# Substitutions in a helical minibinder against ALG13

The target is metazoan ALG13, a subunit of a UDP-N-acetylglucosamine transferase.

Target sequence: MGKNVFVTVGTTSFDELISCVCSDRCTSILRELGYNRMILQIGRGTVEPELYSTPNFSIEVFRYKDSLLQDIRNADLVISHAGAGCCLETLEEKKHLIVVINEKLMSNHQLELAKQLHQDGHLYYSTCSTLGNTLKSMDSSSLKVFPPGQPEKFSEFLDKAVGFT

Starting design, an 88-residue minibinder: SDEMREVFEEFRRLFRELVEAIKEGDREKIEEAYRRIKDFLKEVKEKVKKNPEFEELYDGMQIVVYIILKKAGVEDLAEEFLEFVLNQ

Folding the sequences together gives this model.
């Protein structure tokens, strides 16, 4: 039984991400990793991928739903734009999450914060250009959702997160 | 932009207040800092409506607040914050 990936841009548009995940490169990597089904929420985007199915991989597309909870629960991996709603739901459901950001629009402060969250094992982050590499290097067994309290490390994390140094 | 920098700097100030309250373990201070962050996020949402460039900053701030509340074990505020985010 193959694995499911849920890709979402919420109700917004992120045509570059849609094109990226549907590319031959990304779909080939996903198949090599054992995924055989992609559910893709394109929101108000203008790129509508062709529904295509090979014997080992299928893409299903939708724009809007009242709730994404079932799609998140059914997924073995969620690839999301940097929308807080989906990201938080995915983390609450303890699913593996890759957040894809538009690095042309991010400030150095936003990039630093994203790097810190990744280093603490809460999520992976990527851009469209690095997504294939992120998929290949991902070690799902090392991803920490919310580790047990470690007061010294928690204090250190908080200081880094707000840039108190 | 100057406006985006100002928004980020104000968030850092408010977030620092939350972090310090968490370190002190002072529930009343935690609730006050959390409320101020929510009020600020409502203001930023209005900026997002006018300029979508703010959306990634806005989402990042929400993600960071949620994660800090979860790591601090303030589960009731984390759950409330999740609902706040989803209802926006």
């Amino acid at each position: 039984m193959g694995k499911n990936v849920f890709v979402t841009v919420g109700t917004t548009s992120f045509d570059e991400l849609i094109s990226c995940v549907c590319s031959d490169r990304c779909t080939s990597i996903l198949r090599e990793l054992g995924y055989n089904r992609m559910i893709l929420q394109i929101g108000r985007g203008t790129v509508e991928p062709e529904l295509y199915s090979t014997p080992n991989f299928s893409i299903e597309v939708f724009r809007y739903k009242d709730s994404l909870l079932q799609d998140i629960r059914n997924a073995d991996l969620v690839i999301s734009h940097a929308g807080a709603g989906c990201c938080l739901e995915t983390l609450e459901e303890k699913k593996h999450l890759i957040v894809v950001i538009n690095e042309k629009l991010m400030s150095n402060h936003q990039l630093e914060l994203a790097k810190q969250l990744h280093q603490d094992g809460h999520l992976y982050y990527s851009t469209c250009s690095t997504l294939g590499n992120t998929l290949k290097s991902m070690d799902s067994s090392s991803l920490k959702v919310f580790p047990p309290g470690q007061p010294e490390k928690f204090s250190e994390f908080l200081d880094k997160a707000v840039g108190f140094t | 932009s100057d406006e985006m920098r100002e928004v980020f700097e104000e968030f850092r100030r408010l977030f620092r207040e939350l972090v310090e309250a968490i370190k002190e373990g002072d529930r009343e201070k935690i609730e006050e800092a959390y409320r101020r962050i929510k009020d600020f996020l409502k203001e930023v949402k209005e900026k997002v409506k006018k300029n979508p460039e703010f959306e990634e900053l806005y989402d990042g701030m929400q993600i960071v607040v949620y994660i800090i509340l979860k790591k601090a074990g303030v589960e009731d505020l984390a759950e409330e914050f999740l609902e706040f985010v989803l209802n926006q």

All structures and binding outcomes here are predictions from modeled interfaces, not measurements.

The binder rests mainly on its third helix. There, Asp59, Gln62 and Ile63 gather around the target's Ala84, Val64 meets its Leu113, and Ile67 lies against its Leu117, His122 and Phe146. The binder's Tyr66 and Lys70 make polar contacts with the target's Glu92. From the fourth helix, Leu82, Val85 and Leu86 cover the target between Ala84 and Glu92.

Each round modifies the parent sequence, the best design so far, and is compared with it.

## 1. Aspartate 59 to lysine

If the binder's aspartate 59 is changed to lysine, its complex with the target is predicted to form far less readily. Asp59 sits against the target's Ala82, Gly83 and Ala84 and hydrogen-bonds to the Ala84 backbone. The variant has no reliable docking arrangement. A short carboxylate can accept a hydrogen bond from a backbone amide, which a long, positive lysine cannot, and this probably explains the loss. Asp59 stays.

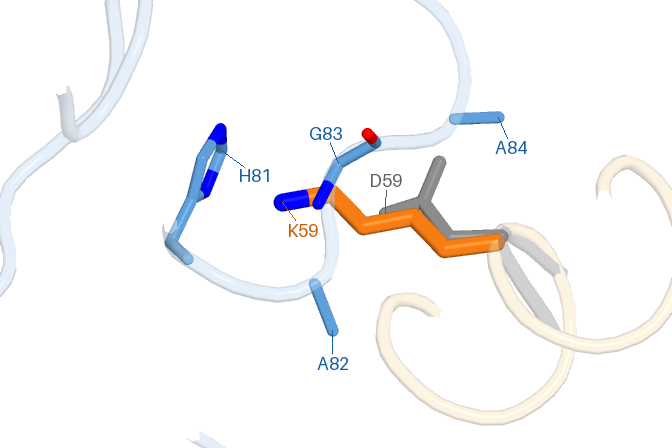
Aspartate 59 to lysine, overlaid on the earlier pose near target Ala82, Gly83 and Ala84, with the old side chain gray, the new one orange and target residues blue. Only one of the repeated predictions is pictured each time, with dashes for its possible hydrogen bonds; a bond that most other predictions lack is treated as absent in the text.

## 2. Phenylalanine 8 to tyrosine

Our calculations indicate that changing phenylalanine 8 to tyrosine is neutral toward complex formation. In the first helix, Phe8 only grazes the target's His109, whereas tyrosine lies against His109, Val162 and Phe164. The binder's Ile67 meanwhile loses touch with the target's His122, possibly offsetting the gain. The parent sequence is unchanged.

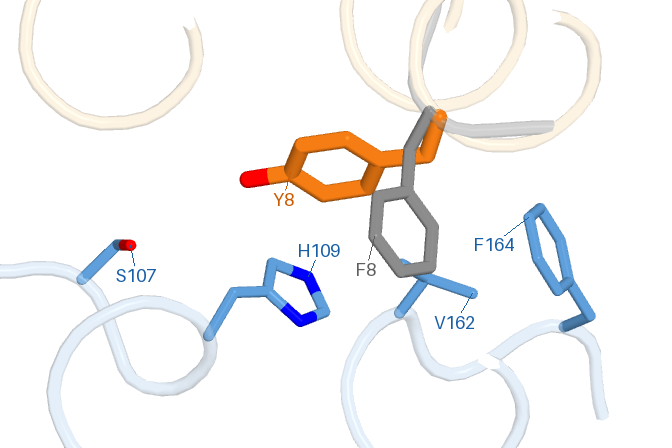
Phenylalanine 8 to tyrosine near target His109, Val162 and Phe164, with the old binder overlaid on the new pose.

## 3. Lysine 71 to tyrosine

Changing lysine 71 to tyrosine produces predicted binding equivalent to that of the parent sequence. This third-helix position trades the target's His122 for its Phe146, Phe154 and Phe157, and the binder's Phe15 and Val19 reach the target's Ala161 and Val162. The aromatic setting looks suitable for a ring, yet the added contacts bring no clear benefit. Lys71 remains.

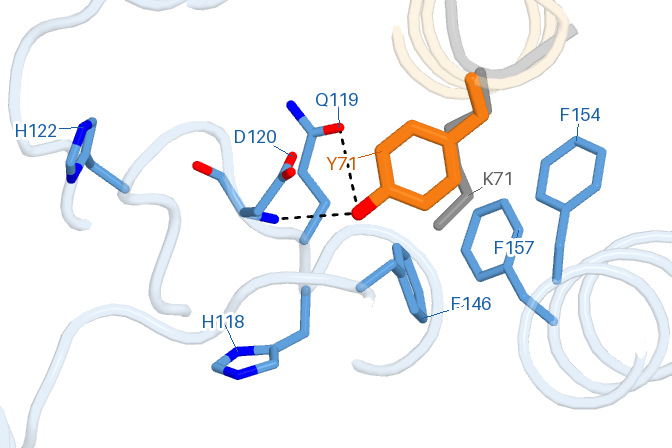
Lysine 71 to tyrosine, with target His122, Phe146, Phe154 and Phe157.

## 4. Arginine 16 to histidine and lysine 23 to leucine

With arginine 16 changed to histidine and lysine 23 to leucine, the complex is expected to form less readily. Neither first-helix residue touches the target consistently in the parent sequence, and the variant cannot be placed with confidence, so contacts do not explain the result. Removing two positive charges could matter indirectly. Both substitutions are dropped.

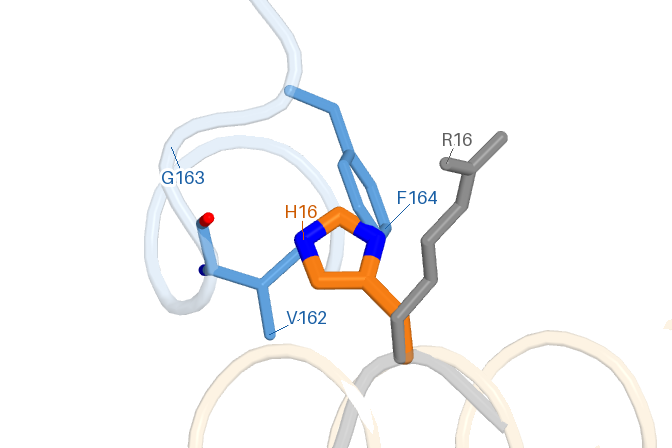
Arginine 16 to histidine, overlaid on the earlier pose near target Val162, Gly163 and Phe164.

## 5. Leucine 86 to isoleucine

The calculations indicate that changing leucine 86 to isoleucine neither favors nor disfavors the complex. Near the end of the fourth helix, isoleucine keeps the contact with the target's Glu89 but gives up Gly85. Elsewhere, the binder's Ile22 gains the target's Pro151 while Ile67 loses His122. This edge position seems to tolerate either hydrophobic shape, and Leu86 stays.

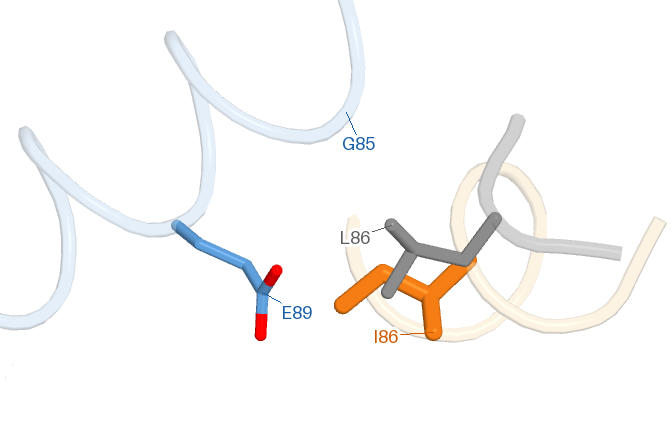
Leucine 86 to isoleucine beside target Gly85 and Glu89.

## 6. Isoleucine 67 to lysine

Changing isoleucine 67 to lysine produces much looser predicted binding. Ile67 fits among the target's Leu117, His122 and Phe146, and with lysine the model finds no dependable pose. The likely cause is the cost of burying a charge in a largely nonpolar pocket. The substitution is discarded.

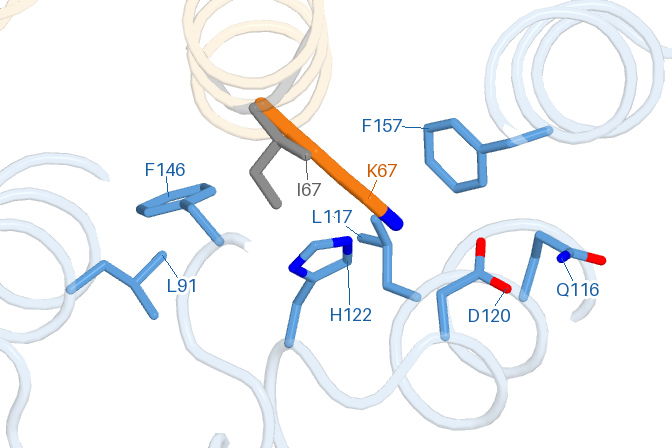
Isoleucine 67 to lysine, overlaid on the earlier pose among target Leu117, His122 and Phe146.

## 7. Valine 85 to methionine

If valine 85 becomes methionine, the complex is predicted to form far less readily. From the fourth helix, Val85 presses against the target's Ala84 and Leu88, while the variant's placement is uncertain. Both side chains are hydrophobic, so shape is the more plausible problem: methionine may be too long for the gap. Val85 is retained.

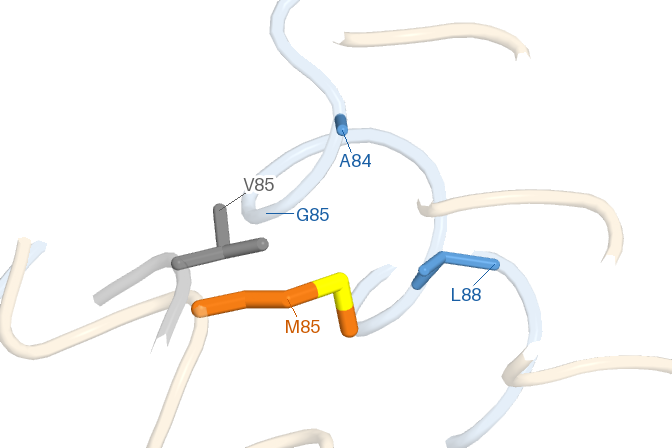
Valine 85 to methionine beside target Ala84, Gly85 and Leu88.

## 8. Tyrosine 66 to phenylalanine

Our calculations indicate that changing tyrosine 66 to phenylalanine is neutral toward complex formation. Removing the hydroxyl ends the hydrogen bond to the target's Glu92, but the ring stays on Leu88 and now meets Phe146. The bond appears dispensable, perhaps because nonpolar contact compensates. The parent sequence keeps Tyr66.

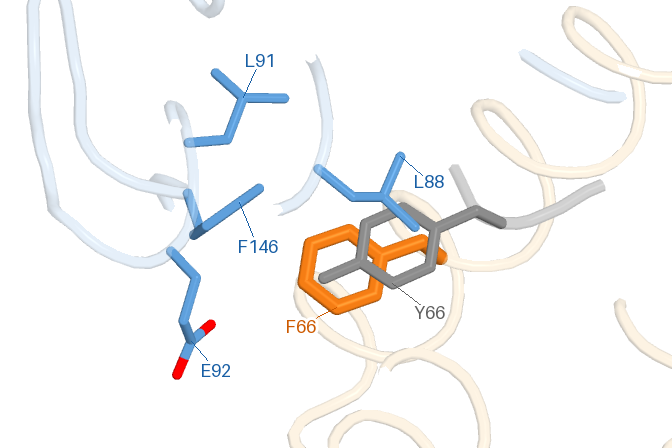
Tyrosine 66 to phenylalanine, with target Leu88, Leu91, Glu92 and Phe146.

## 9. Valine 64 to phenylalanine and tyrosine 66 to tryptophan

Changing valine 64 to phenylalanine and tyrosine 66 to tryptophan produces tighter predicted binding. Val64 reaches only the target's Leu113, while Phe64 extends to Phe157 and Leu158 as well. Trp66 gives up the hydrogen bond to the target's Glu92 but spreads across Leu88, Leu91, Glu92 and Phe146.

The larger rings probably fill hydrophobic space on both sides of the third helix, outweighing contacts lost at the binder's Ile67 and Val85. Their separate contributions are unknown. Both enter the parent sequence.

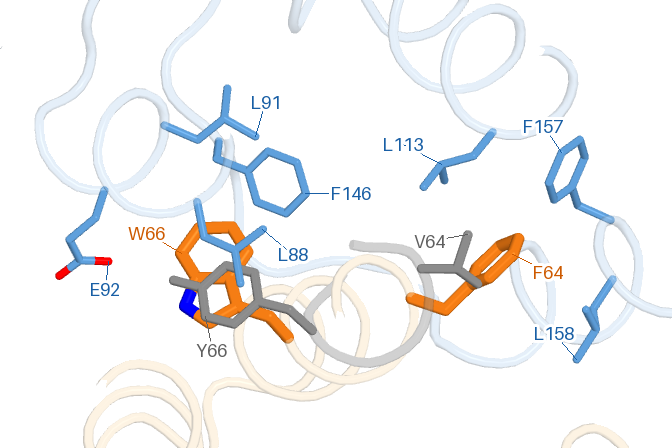
Valine 64 to phenylalanine and tyrosine 66 to tryptophan, with target Leu88, Leu91, Leu113, Phe146, Phe157 and Leu158.

## 10. Glutamate 56 to glutamine and isoleucine 63 to glutamate

With glutamate 56 changed to glutamine and isoleucine 63 to glutamate, the complex is expected to form far less readily. In the parent sequence, Glu56 touches the target's Leu105 and Gln110, with a backbone hydrogen bond to the latter, and Ile63 nestles against Ala84, Cys87 and Leu88. The variant yields no trustworthy pose. A carboxylate on that nonpolar patch is a plausible cause, though neither substitution is tested alone. Neither is kept.

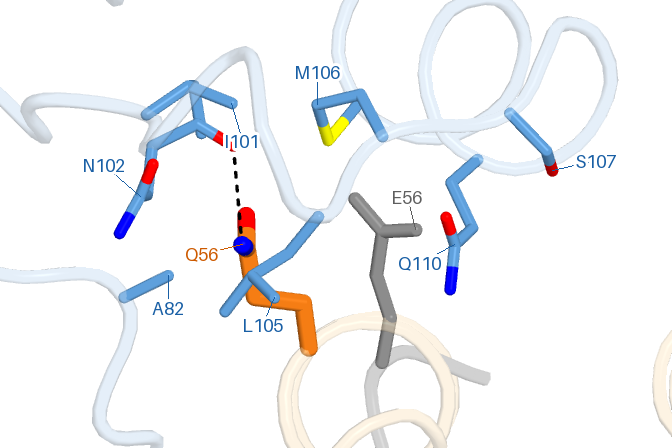
Glutamate 56 to glutamine near target Asn102, Leu105 and Gln110.

## 11. Phenylalanine 15 to alanine

The calculations indicate that changing phenylalanine 15 to alanine favors complex formation. In the first helix, Phe15 lies on the target's Leu158, while alanine has no persistent contact. The gains appear elsewhere: the binder's Phe8 meets the target's Leu113, Phe64 reaches its Ala161, and Glu56 hydrogen-bonds to its Asn102 backbone. Removing the ring may relieve crowding and let the neighbors settle. Ala15 is carried forward.

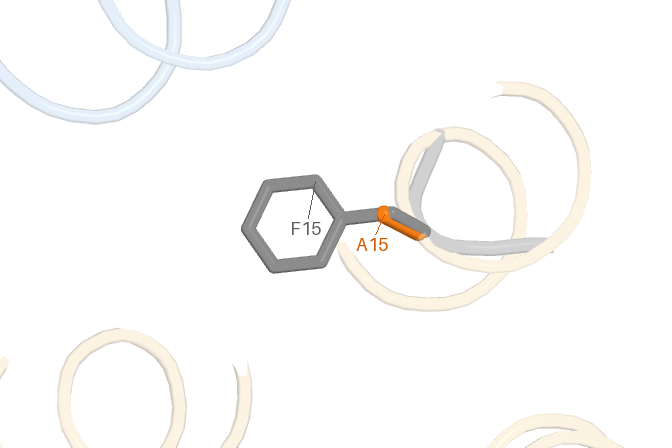
Phenylalanine 15 to alanine, with the old binder overlaid on the new pose and no target residue close enough to draw.

## 12. Glutamate 56 to leucine and lysine 71 to phenylalanine

Changing glutamate 56 to leucine and lysine 71 to phenylalanine produces looser predicted binding. Leu56 touches the target's Ile101, Met106 and Gln110 but cannot reproduce the bond to the Asn102 backbone. Phe71 meets the target's Phe146, Lys153 and Phe154 but loses the hydrogen bond that Lys71 now makes to His122. Polar anchors at the two ends of the third helix may be worth more than this packing, although the loss cannot be assigned to either. The parent sequence stands.

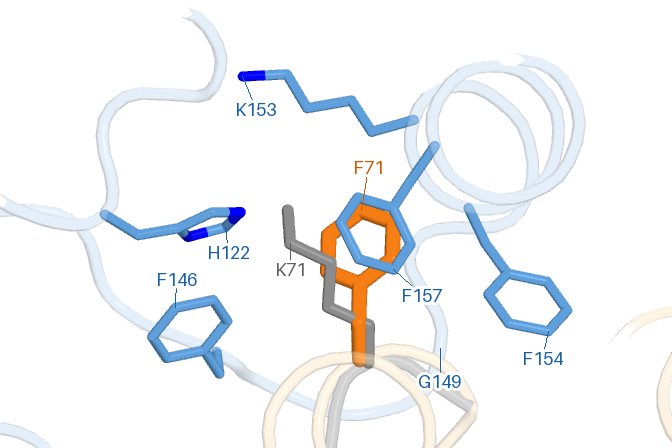
Lysine 71 to phenylalanine near target His122, Phe146, Lys153 and Phe154.

## 13. Lysine 71 to aspartate and leucine 82 to lysine

If lysine 71 becomes aspartate and leucine 82 becomes lysine, the complex is predicted to form more readily. Like the lysine it replaces, Asp71 hydrogen-bonds to the target's His122, and it adds a salt bridge to Lys153 and a backbone-to-backbone bond with Gly149. Lys82 preserves leucine's contact with the target's Leu88 while pairing with Glu92.

The pose also shifts, bringing the binder's Arg12 and Ala15 onto the target's Leu158 and drawing Val19 away. Better charge matching is a reasonable explanation, but the two substitutions and the shift cannot be separated. Both join the parent sequence.

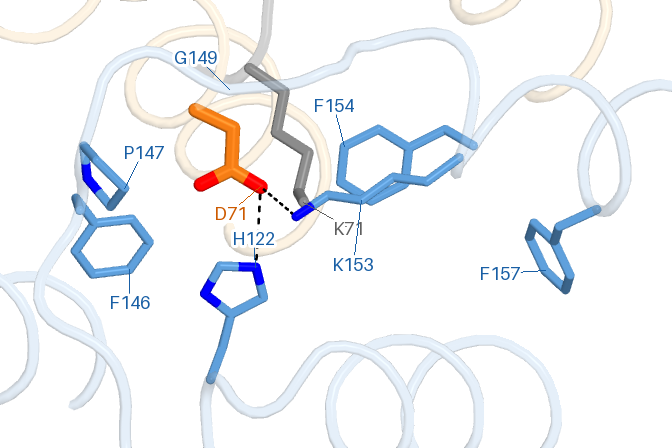
Lysine 71 to aspartate, with target His122, Gly149, Lys153 and Phe154.

## 14. Glycine 60 to leucine

Our calculations indicate that changing glycine 60 to leucine favors complex formation. Gly60 only brushes the target's Gln110 and Leu113, whereas leucine rests against both and reaches Ile101. The binder's neighboring Glu56 and Leu57 also gain contacts, though Leu86 leaves the target's Glu89. Leucine probably fills a vacant space and may steady the third helix, since it suits helices better than glycine. Leu60 is adopted.

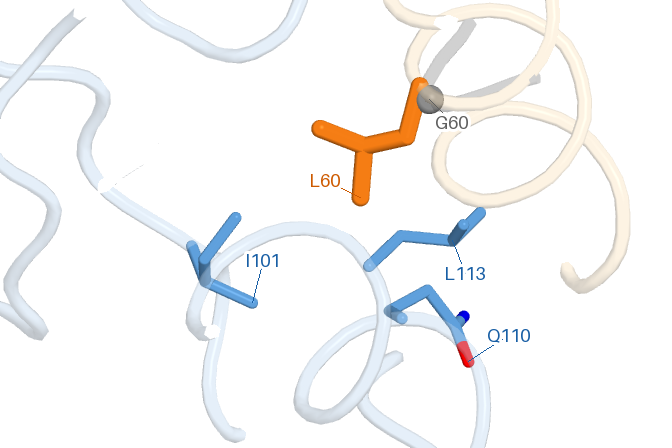
Glycine 60 to leucine among target Ile101, Gln110 and Leu113.

## 15. Glutamate 9 to leucine and isoleucine 68 to valine

Changing glutamate 9 to leucine and isoleucine 68 to valine produces equivalent predicted binding. Position 9, in the first helix, has no lasting target contact with either residue. Val68 still touches the target's Phe154, so the smaller side chain seems sufficient, although the binder's Phe64 slips off the target's Gln116. Neither substitution is carried forward.

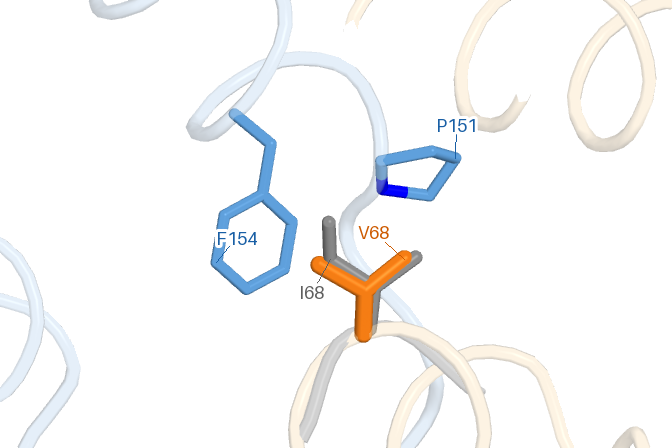
Isoleucine 68 to valine near target Pro151 and Phe154.

## 16. Isoleucine 67 to phenylalanine

If isoleucine 67 becomes phenylalanine, the complex is expected to form less readily. Ile67 now contacts the target's Leu91, His122, Phe146 and Phe154. The ring keeps His122 and Phe146 and reaches Leu117, but loses Leu91 and Phe154. A salt bridge gained between the binder's Lys70 and the target's Glu92 evidently does not compensate. Taken with round 6, this suggests that the pocket selects for shape as well as nonpolarity. Ile67 stays.

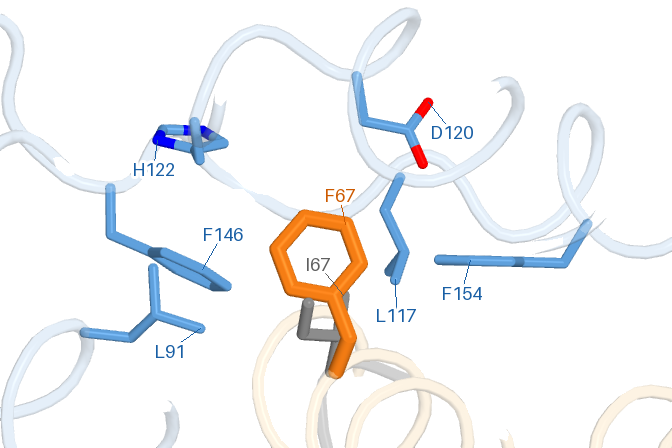
Isoleucine 67 to phenylalanine among target Leu91, Leu117, His122, Phe146 and Phe154.

## 17. Lysine 45 to alanine

The calculations indicate that changing lysine 45 to alanine is neutral toward complex formation. Neither side chain engages the target steadily from this second-helix position, which probably explains the indifference. A new hydrogen bond between the binder's Glu56 and the target's Gln110 brings no evident advantage. Lys45 remains.

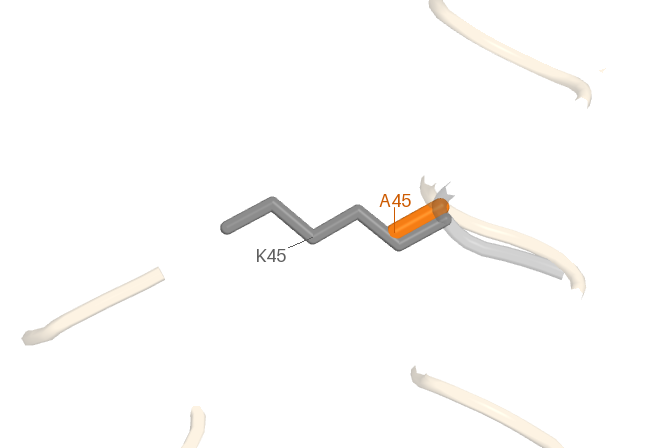
Lysine 45 to alanine, with no target residue close enough to draw.

## The resulting design and what the target favors

The best design comes from round 14 and carries Ala15, Leu60, Phe64, Trp66, Asp71 and Lys82. Its interface is modeled with confidence, and its predicted binding is far better than that of the starting design.

Final sequence: SDEMREVFEEFRRLARELVEAIKEGDREKIEEAYRRIKDFLKEVKEKVKKNPEFEELYDLMQIFVWIILKDAGVEDLAEEFKEFVLNQ

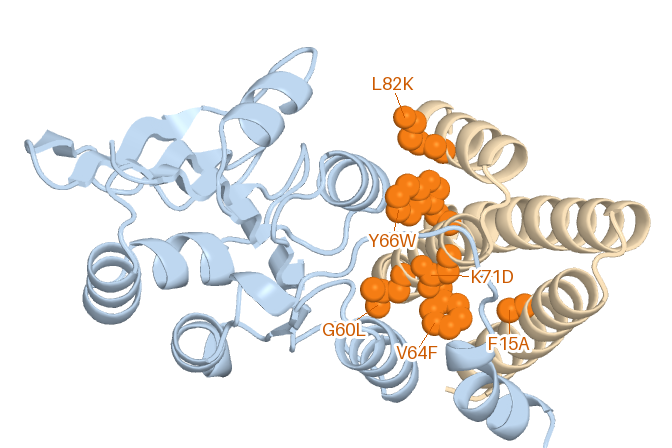
The whole final complex, with the target pale blue, the binder pale orange and side chains that differ from the start as orange spheres.

The predictions favor a third helix with a well-fitted hydrophobic center. The binder's Leu60 fills space beside the target's Ile101 and Leu113, Ile63 covers its Ala84, Cys87 and Leu88, and Ile67 occupies the pocket by its His122 and Phe146. Large rings at binder positions 64 and 66, favored as a pair, reach toward the target's Phe157 and Leu91, respectively.

Around this center, the models favor complementary polar groups. The binder's Glu56 and Asp59 bond to the target backbone at Asn102 and Ala84. Asp71 and Lys82, also favored together, engage the target's His122 and Glu92, although the salt bridge to its Lys153 does not persist in the final model. Compact side chains suit binder positions 15 and 85.

The predictions argue against lysine at binder positions 59 and 67, and against extra bulk such as phenylalanine at 67 or methionine at 85. Glutamate at 63, the removal of Glu56, and the replacement of Arg16 and Lys23 also warrant caution, though each is tested only in a paired change. Added contacts alone do not ensure better predicted binding: the size and charge of each side chain need to suit the patch it faces.